# Mutations in an antibody Fv modelled against a DUF493 protein

The target was a bacterial DUF493 domain-containing protein.

Target sequence: MKEKPKIDYPCEWSYTIITTDSDGMMKEVENLLGGKEYILTLSKKSSKGKYTSYNLTIMVKDEEERNSYFQGLQSINLIKFLI

Starting Fv, numbered sequentially along each chain: VH: QVQLPESGPRLVKPSETLSLTCSVSGEIDDDDLQLWTWIRQHPGKGLEWIGNIFSFGVPFYSPSLKTRLTISIDTSKNQFYLRLNSATAADTAVYYCARLRLTELGGIYYPTGIDVWGQGTTVTVSS VL: DIVMTQSPLSLPVTPGEPASISCRSSQSLLSSNGLNLLDWYLQKPGQSPQLLIYLASNRASGVPDRFSGSGSGTYFTLKISRVEAEDVGVYYCMQSFLSPYTFGQGTKVEIK

Structure prediction before any mutation:
Amino acid sequence: MKEKPKIDYPCEWSYTIITTDSDGMMKEVENLLGGKEYILTLSKKSSKGKYTSYNLTIMVKDEEERNSYFQGLQSINLIKFLI
Amino acid sequence: QVQLPESGPRLVKPSETLSLTCSVSGEIDDDDLQLWTWIRQHPGKGLEWIGNIFSFGVPFYSPSLKTRLTISIDTSKNQFYLRLNSATAADTAVYYCARLRLTELGGIYYPTGIDVWGQGTTVTVSS
Amino acid sequence: DIVMTQSPLSLPVTPGEPASISCRSSQSLLSSNGLNLLDWYLQKPGQSPQLLIYLASNRASGVPDRFSGSGSGTYFTLKISRVEAEDVGVYYCMQSFLSPYTFGQGTKVEIK
Repeated sequence: MKEKPKIDYPCEWSYTIITTDSDGMMKEVENLLGGKEYILTLSKKSSKGKYTSYNLTIMVKDEEERNSYFQGLQSINLIKFLI
Repeated sequence: QVQLPESGPRLVKPSETLSLTCSVSGEIDDDDLQLWTWIRQHPGKGLEWIGNIFSFGVPFYSPSLKTRLTISIDTSKNQFYLRLNSATAADTAVYYCARLRLTELGGIYYPTGIDVWGQGTTVTVSS
Repeated sequence: DIVMTQSPLSLPVTPGEPASISCRSSQSLLSSNGLNLLDWYLQKPGQSPQLLIYLASNRASGVPDRFSGSGSGTYFTLKISRVEAEDVGVYYCMQSFLSPYTFGQGTKVEIK
């Protein structure tokens, strides 16, 4: 079985966030991550403006921390889709 | 039902770019949260997710391929595309385009299966 | 990355008998809302894969009720109550909980 490439930690990791409430989403992300250095950048809006995507970039020290941030972000109801 | 035929060159020389097109038989609505998806299958092996793109042009890539991979979409043509730079023999596979359905449940969207698959196209990377 | 491990990798069957395939994930696929982000696919010989089960236990449209999925967290099962000749092929589980999305190795079901 071919094994997948191993991720070298620590590294920067990026999550894609889809939301319909940008201001609310940004506040909830700050509540979750306010003690950390992160970058939250607007990526794109759908043509009628219903959805807005953001990239959240943060340093992760290992796979456990990467997954912990994912789970924390997943609990934010204003995030309509997270990947 | 939506159909997803793949097209593009079947033979690619090493170091060149593998380029494929997926034509969507239905209309792509960029306000519809669905993920247009590339999957590949190496000879005699299992399935590998390559990446997705939203209808409004936001792509996401497998980390193992990210540095060589571009997925793009043109809703005016109802097409999305795969470009994989610097091809090697390890990229020889059957390539599928597909739709990963997202379903809103309790106000949040979840992946609910790859519900439409193209017929697949074999790409060989060889001298 | 989440590793998906299927068992068995080869499953010879007699038509009319039940079959069971398991899939184990290296970490939980259970979302905070109680959903297991696990799918099952069948790839019949010479064909593209087709969706059988999504969210661990929901049959996709057009899938016969002899197929059922169960399980939660890290262990999942696909059952075929009475195997038919048309059910031969390779079965894959896939997780869509955490990127990169990953498939199991496949289970080849064939008539013995």

All structures and binding effects were predicted by computation rather than measured.

## The light-chain edge and the target's strands

The first mutant, VL N33K, replaced a CDR-L1 asparagine that had no stable target contact. It was not predicted to change binding. The lysine formed a hydrogen bond to target N77, possibly too exposed to add much. The starting Fv remained the template, the design from which each mutant was made until one improved on it.

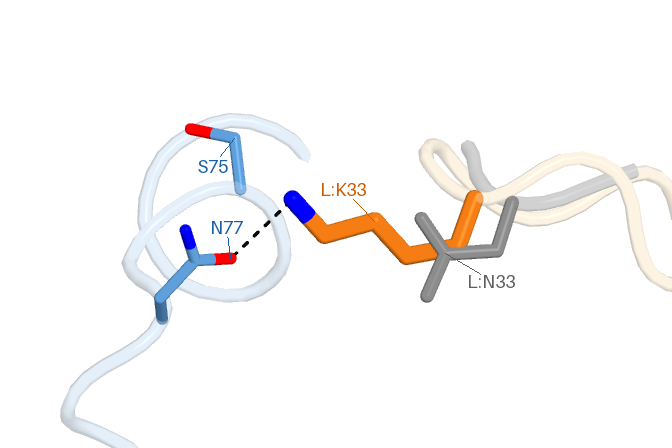
VL N33K near target S75 and N77, with the old side chain gray, the new one orange and target residues blue. Throughout, dashed lines are the polar contacts of just the one model drawn; a bond that most other predictions lack is treated as absent in the text.

VH D30P and F56I replaced an aspartate hydrogen-bonded to target S47 and a phenylalanine lying against target K44, S46, Y51 and S53. Predicted binding trailed that of the template. The proline only grazed the target, and the isoleucine retained just S46. Either the missing hydrogen bonds or the reduced packing could have been responsible.

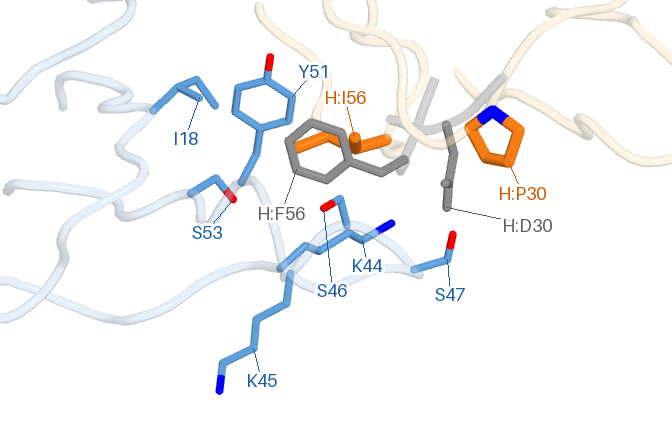
VH F56I and D30P with target I18, K44–S47, Y51 and S53.

VH L33I, N52E and G107S were combined with VL Y101N. VH L33 had contacted target I18 and Y51, and the VH G107 backbone had bonded to K80. Target I83 had met VL Y101 and, marginally, VH N52. The mutant was expected to associate as readily as the template. VH I33 lost I18 and VL N101 lost I83, but new contacts, including a salt bridge from VH E104 to target K80, may have compensated.

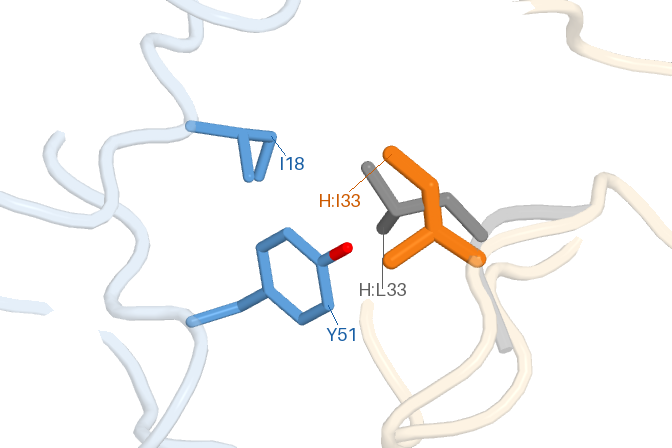
VH L33I beside target I18 and Y51.

Another mutant joined VH L33M and F60Y with VL F97H and Y101L. Besides the leucine's contacts, VH F60 and VL Y101 had rested on target I83, while VL F97 had brushed F70, Q71 and Q74. The set left predicted binding essentially unchanged. VH M33 and Y60 both reached target F81, perhaps offsetting the loss of two CDR-H3 contacts there and the withdrawal of VL L101 from I83.

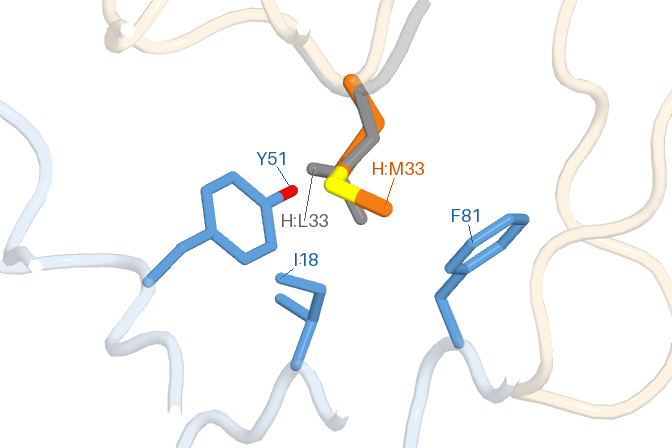
VH L33M with target I18, Y51 and F81.

VH L33I, at the site facing target I18 and Y51, was next paired with VH L102F, whose leucine had touched F81. Modelled binding fell short of the template's. VH I33 again lost I18, and VH F102 kept F81 while VH Y109 lost it. Since L33I had been tolerated in another combination, crowding by the new ring was plausible, though not isolated.

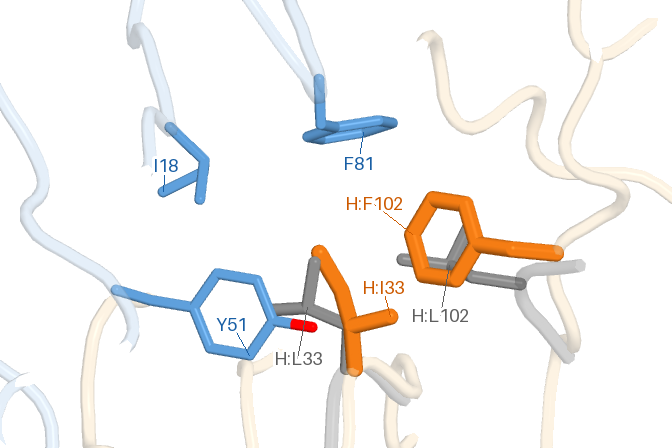
VH L33I and L102F with target I18, Y51 and F81.

VH L35H and F54V altered two residues packed against target F81, the second also against I18. They were predicted neither to help nor to hurt binding. The histidine kept F81, whereas the valine scarcely reached I18. VH F56 picked up I18, which may have cushioned the loss of the neighbouring ring.

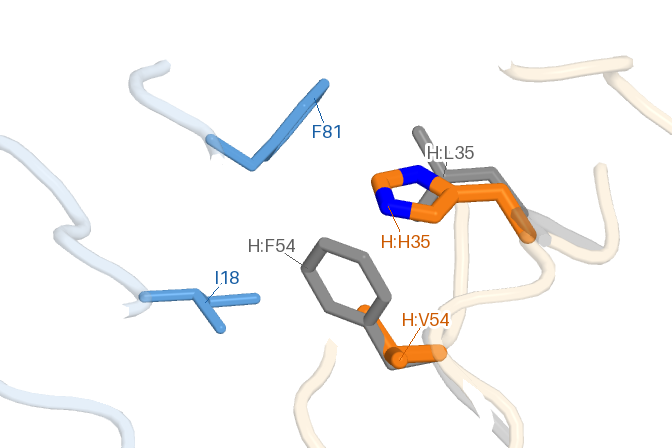
VH F54V and L35H facing target I18 and F81.

## The target's S46–K50 loop and adjoining strands

VH D31E and P59T replaced an aspartate bonded to target S46 and the K48 backbone, and a proline without a lasting contact. Predicted binding surpassed that of the template, and both mutations were carried forward. The glutamate kept those bonds and added others to S47 and the K50 backbone, while the threonine merely skimmed target T16. The longer acid probably reached the loop's hydrogen-bond donors more easily, although neither mutation was tested alone.

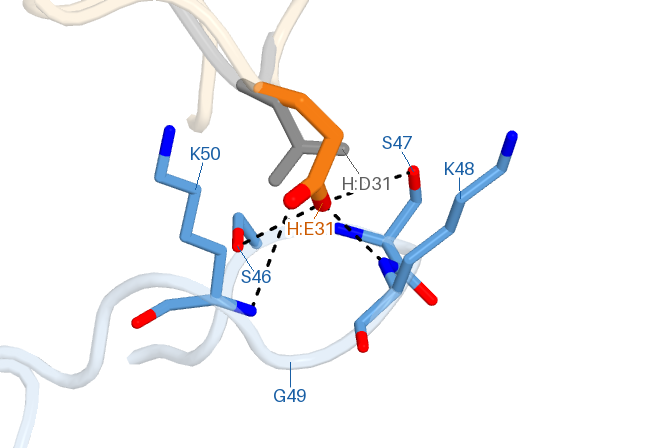
VH D31E at the target's S46–K50 loop.

VH F60I removed a ring that, in the new template, touched target F81 and I83. The mutant was expected to associate about as readily as its parent. The isoleucine held only I83, but VH Y109 regained F81, suggesting that an aliphatic side chain sufficed here.

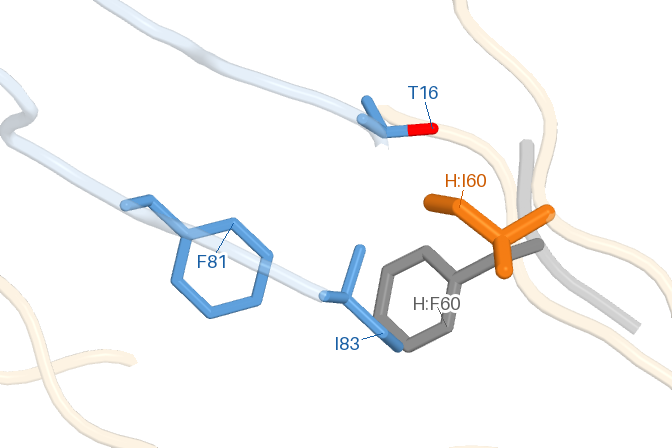
VH F60I with target T16, F81 and I83.

VH L33D and F60R changed the residues covering target I18 and Y51, and F81 and I83, respectively. The pair was predicted to hurt binding severely. The aspartate traded its packing for a hydrogen bond to Y51, and the arginine retained only I83. Placing two charges against a largely nonpolar surface probably cost more in lost hydration than the new bond returned.

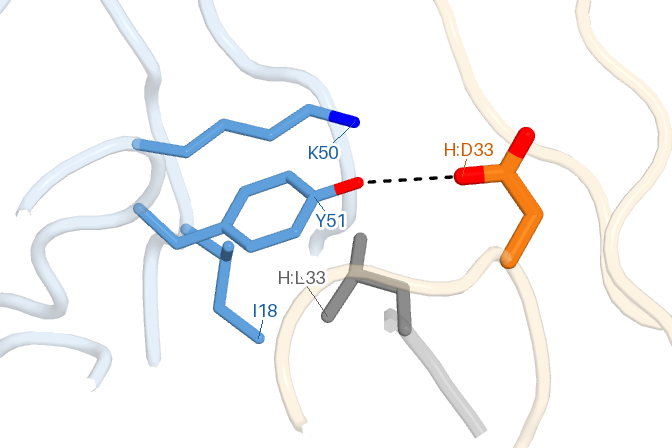
VH L33D near target I18, K50 and Y51.

VH V58D and VL F97Y replaced a valine against target K44 and S53 and a phenylalanine against F70. Computed binding resembled that of the template. The aspartate stayed against K44 and bonded to target S43 and S53, and the tyrosine kept F70. These polar neighbours may have made a charge acceptable at VH position 58.

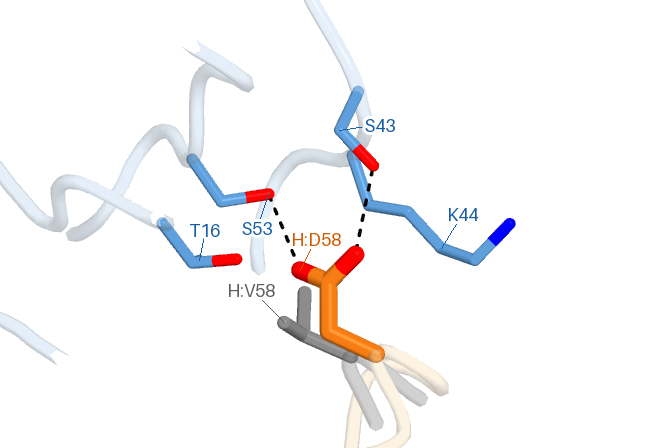
VH V58D with target T16, S43, K44 and S53.

## The surface around target Y51, K80 and F81

VH L35W, F54W and G107N were introduced with VL L98F. VH L35 and F54 had shared target F81, with F54 also on I18; the VH G107 backbone had bonded to K80, and VL L98 had touched F70. The mutant was predicted to associate far less readily. All four positions nevertheless kept their partners, and VH N107 and VL F98 added target N77 and N67, respectively. The two tryptophans may have crowded their neighbours, since VH L33 lost I18 and VH F60 lost F81.

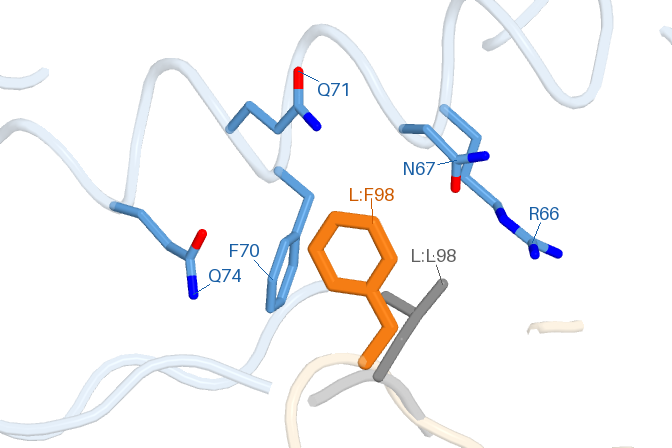
VL L98F beside target R66, N67, F70, Q71 and Q74.

VH G57L and G107D replaced one glycine at the fringe of target K44 and another whose backbone bonded to K80. They greatly weakened predicted binding. Both contacts persisted and so did not explain the result, although VH E31 and L33 each lost part of their hold. Strain in loops that favored glycine was one possibility, but serine had been tolerated at VH position 107.

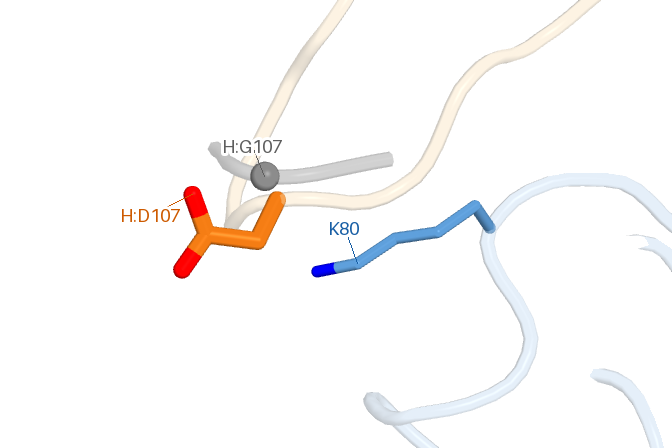
VH G107D next to target K80.

VH L35I, F56V and F60L were combined with VL Y101F. VH F56 had spanned target I18, K44–S46, Y51 and S53, and the other three had touched F81, I83 or both. Modelled binding lagged behind the template's. The valine retained only K44–S46, and VH positions 35 and 60 largely withdrew from F81. As with the earlier F56I combination, a small branched residue seemed a poor substitute for the ring, though the other mutations may have contributed.

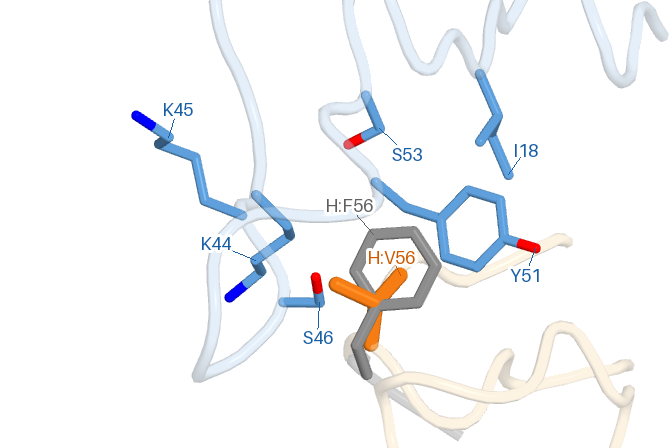
VH F56V with target I18, K44–S46, Y51 and S53.

VH F54D, F56Q, G57K and Y109W altered both rings over target I18, the glycine near K44, and a tyrosine bonded to Y51 and the K80 backbone. This mutant was expected to associate much less readily than the template. The Fv shifted on the target, with VH D54, Q56 and K57 bonding to Y51, S47 and K44, respectively. VH W109 packed broadly but lacked the bond to Y51. The new contacts apparently could not replace the CDR-H2 aromatic packing and the loop bonds lost by VH D30 and E31.

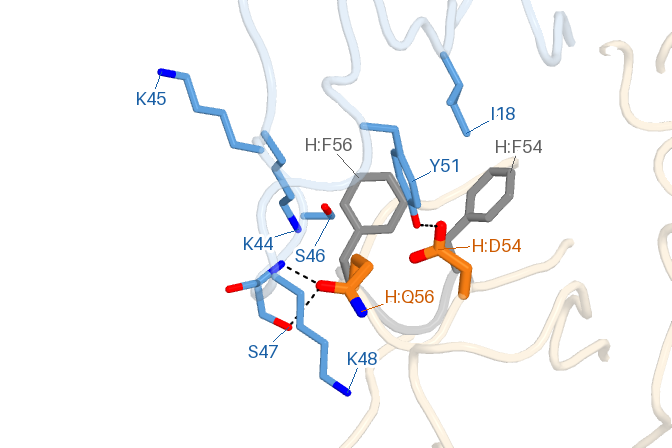
VH F56Q and F54D with target I18, K44–K48 and Y51.

VH F54H and Y109H replaced the ring on target I18 and F81 and the ring on Y51 and K80. The pair was predicted to hurt binding. VH H54 kept both partners, whereas H109 bonded to the K80 backbone but lost its packing and the bond to Y51. Because VH position 54 had tolerated valine in combination, loss of the tyrosine was the likelier cause.

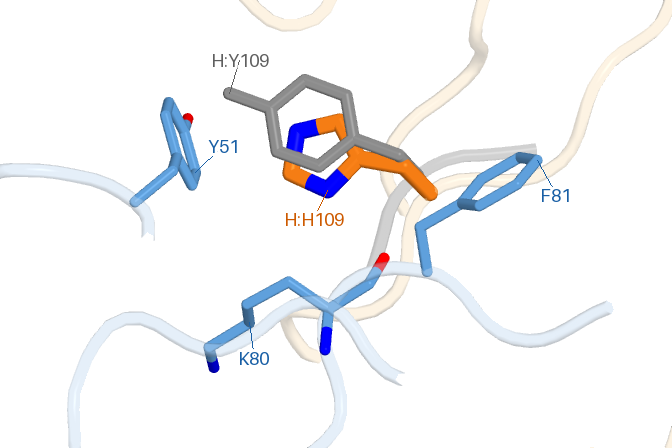
VH Y109H with target Y51, K80 and F81.

## The target's I18 patch and F70–I79 segment

VH V58L lengthened a CDR-H2 side chain resting on target K44 and S53. Predicted binding exceeded that of the template, which this mutant then replaced. The leucine left K44, kept S53 and gained target T16 and I18. Its extra nonpolar reach probably covered the strands better, even though VH L35 and F56 gave up some contacts.

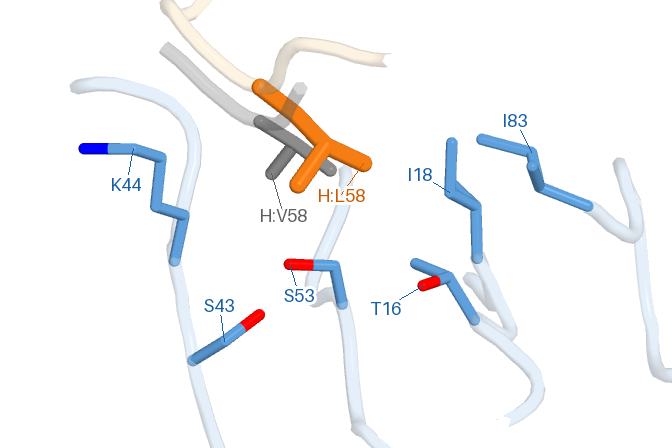
VH V58L with target T16, I18, S43, K44, S53 and I83.

VH I108Q was combined with VL S32A, F97Y and L98Q. The isoleucine had lain against target N77, the serine had engaged the Q74 backbone and S75, and both CDR-L3 residues had touched F70. The mutant was predicted to associate more readily and became the template. VH Q108 kept N77 and bonded to the backbones of target Q74, I76 and I79, while VL Y97 added a bond to Q71. VL A32 contacted Q74 and S75, and VL Q98 kept F70. The amide of VH Q108 plausibly suited the exposed backbone at the helix end, but its contribution was not isolated.

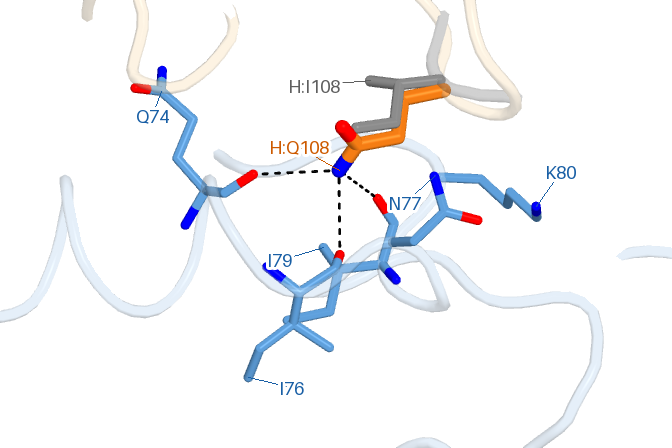
VH I108Q with target Q74, I76, N77, I79 and K80.

VH L33V and L35R replaced one leucine on target I18 and Y51 and another now only glancing F81. Computed binding fell far below that of the template, which was retained. The valine lost I18, and the arginine lay against F81. Since an earlier mutant had tolerated losing that I18 contact, partial burial of the arginine's charge was the more probable cause.

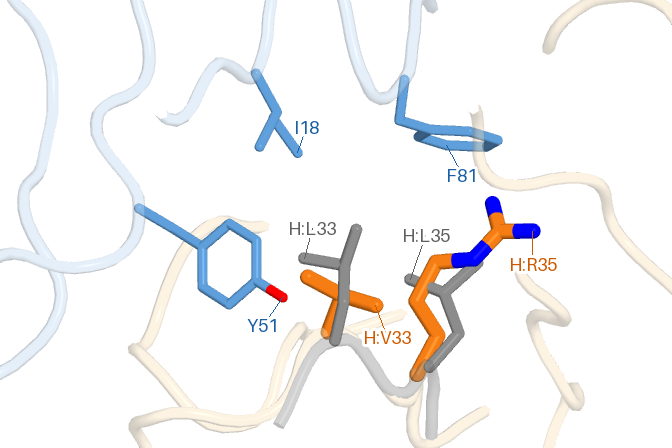
VH L33V and L35R with target I18, Y51 and F81.

## The interface as a whole

The best design carried VH D31E, V58L, P59T and I108Q with VL S32A, F97Y and L98Q. It was predicted to bind far better than the starting Fv, and its interface was modelled with confidence.

Final Fv: VH: QVQLPESGPRLVKPSETLSLTCSVSGEIDDEDLQLWTWIRQHPGKGLEWIGNIFSFGLTFYSPSLKTRLTISIDTSKNQFYLRLNSATAADTAVYYCARLRLTELGGQYYPTGIDVWGQGTTVTVSS VL: DIVMTQSPLSLPVTPGEPASISCRSSQSLLSANGLNLLDWYLQKPGQSPQLLIYLASNRASGVPDRFSGSGSGTYFTLKISRVEAEDVGVYYCMQSYQSPYTFGQGTKVEIK

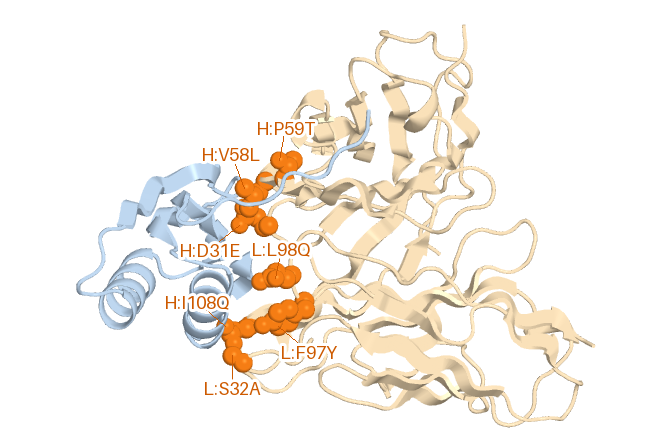
The whole final complex, with the target pale blue, the Fv pale orange and side chains that differ from the start as orange spheres.

The predictions favored a nonpolar centre over target I18, Y51, F81 and I83, supplied by VH L33, F54, F56, L58, F60, L102 and P111. Leucine at VH 58 gave the only gain traced to a single mutation. Every mutant lacking VH F56 or Y109, the tyrosine linking target Y51 and K80, fared worse, whereas VH 54 and 60 could accept smaller nonpolar residues.

Around that centre, the favored designs offered polar side chains long enough to reach the target's backbone: VH E31, alongside D30, at the S46–K50 loop, and VH Q108 at Q74–I79. VL A32, Y97 and Q98 covered the adjacent helix. The predictions disfavored combinations that put charges at VH 33, 35, 54 or 60, crowded target F81 with larger rings, or replaced both VH G57 and G107. Added hydrogen bonds did not by themselves ensure better predicted binding, least of all when they came at the expense of central packing.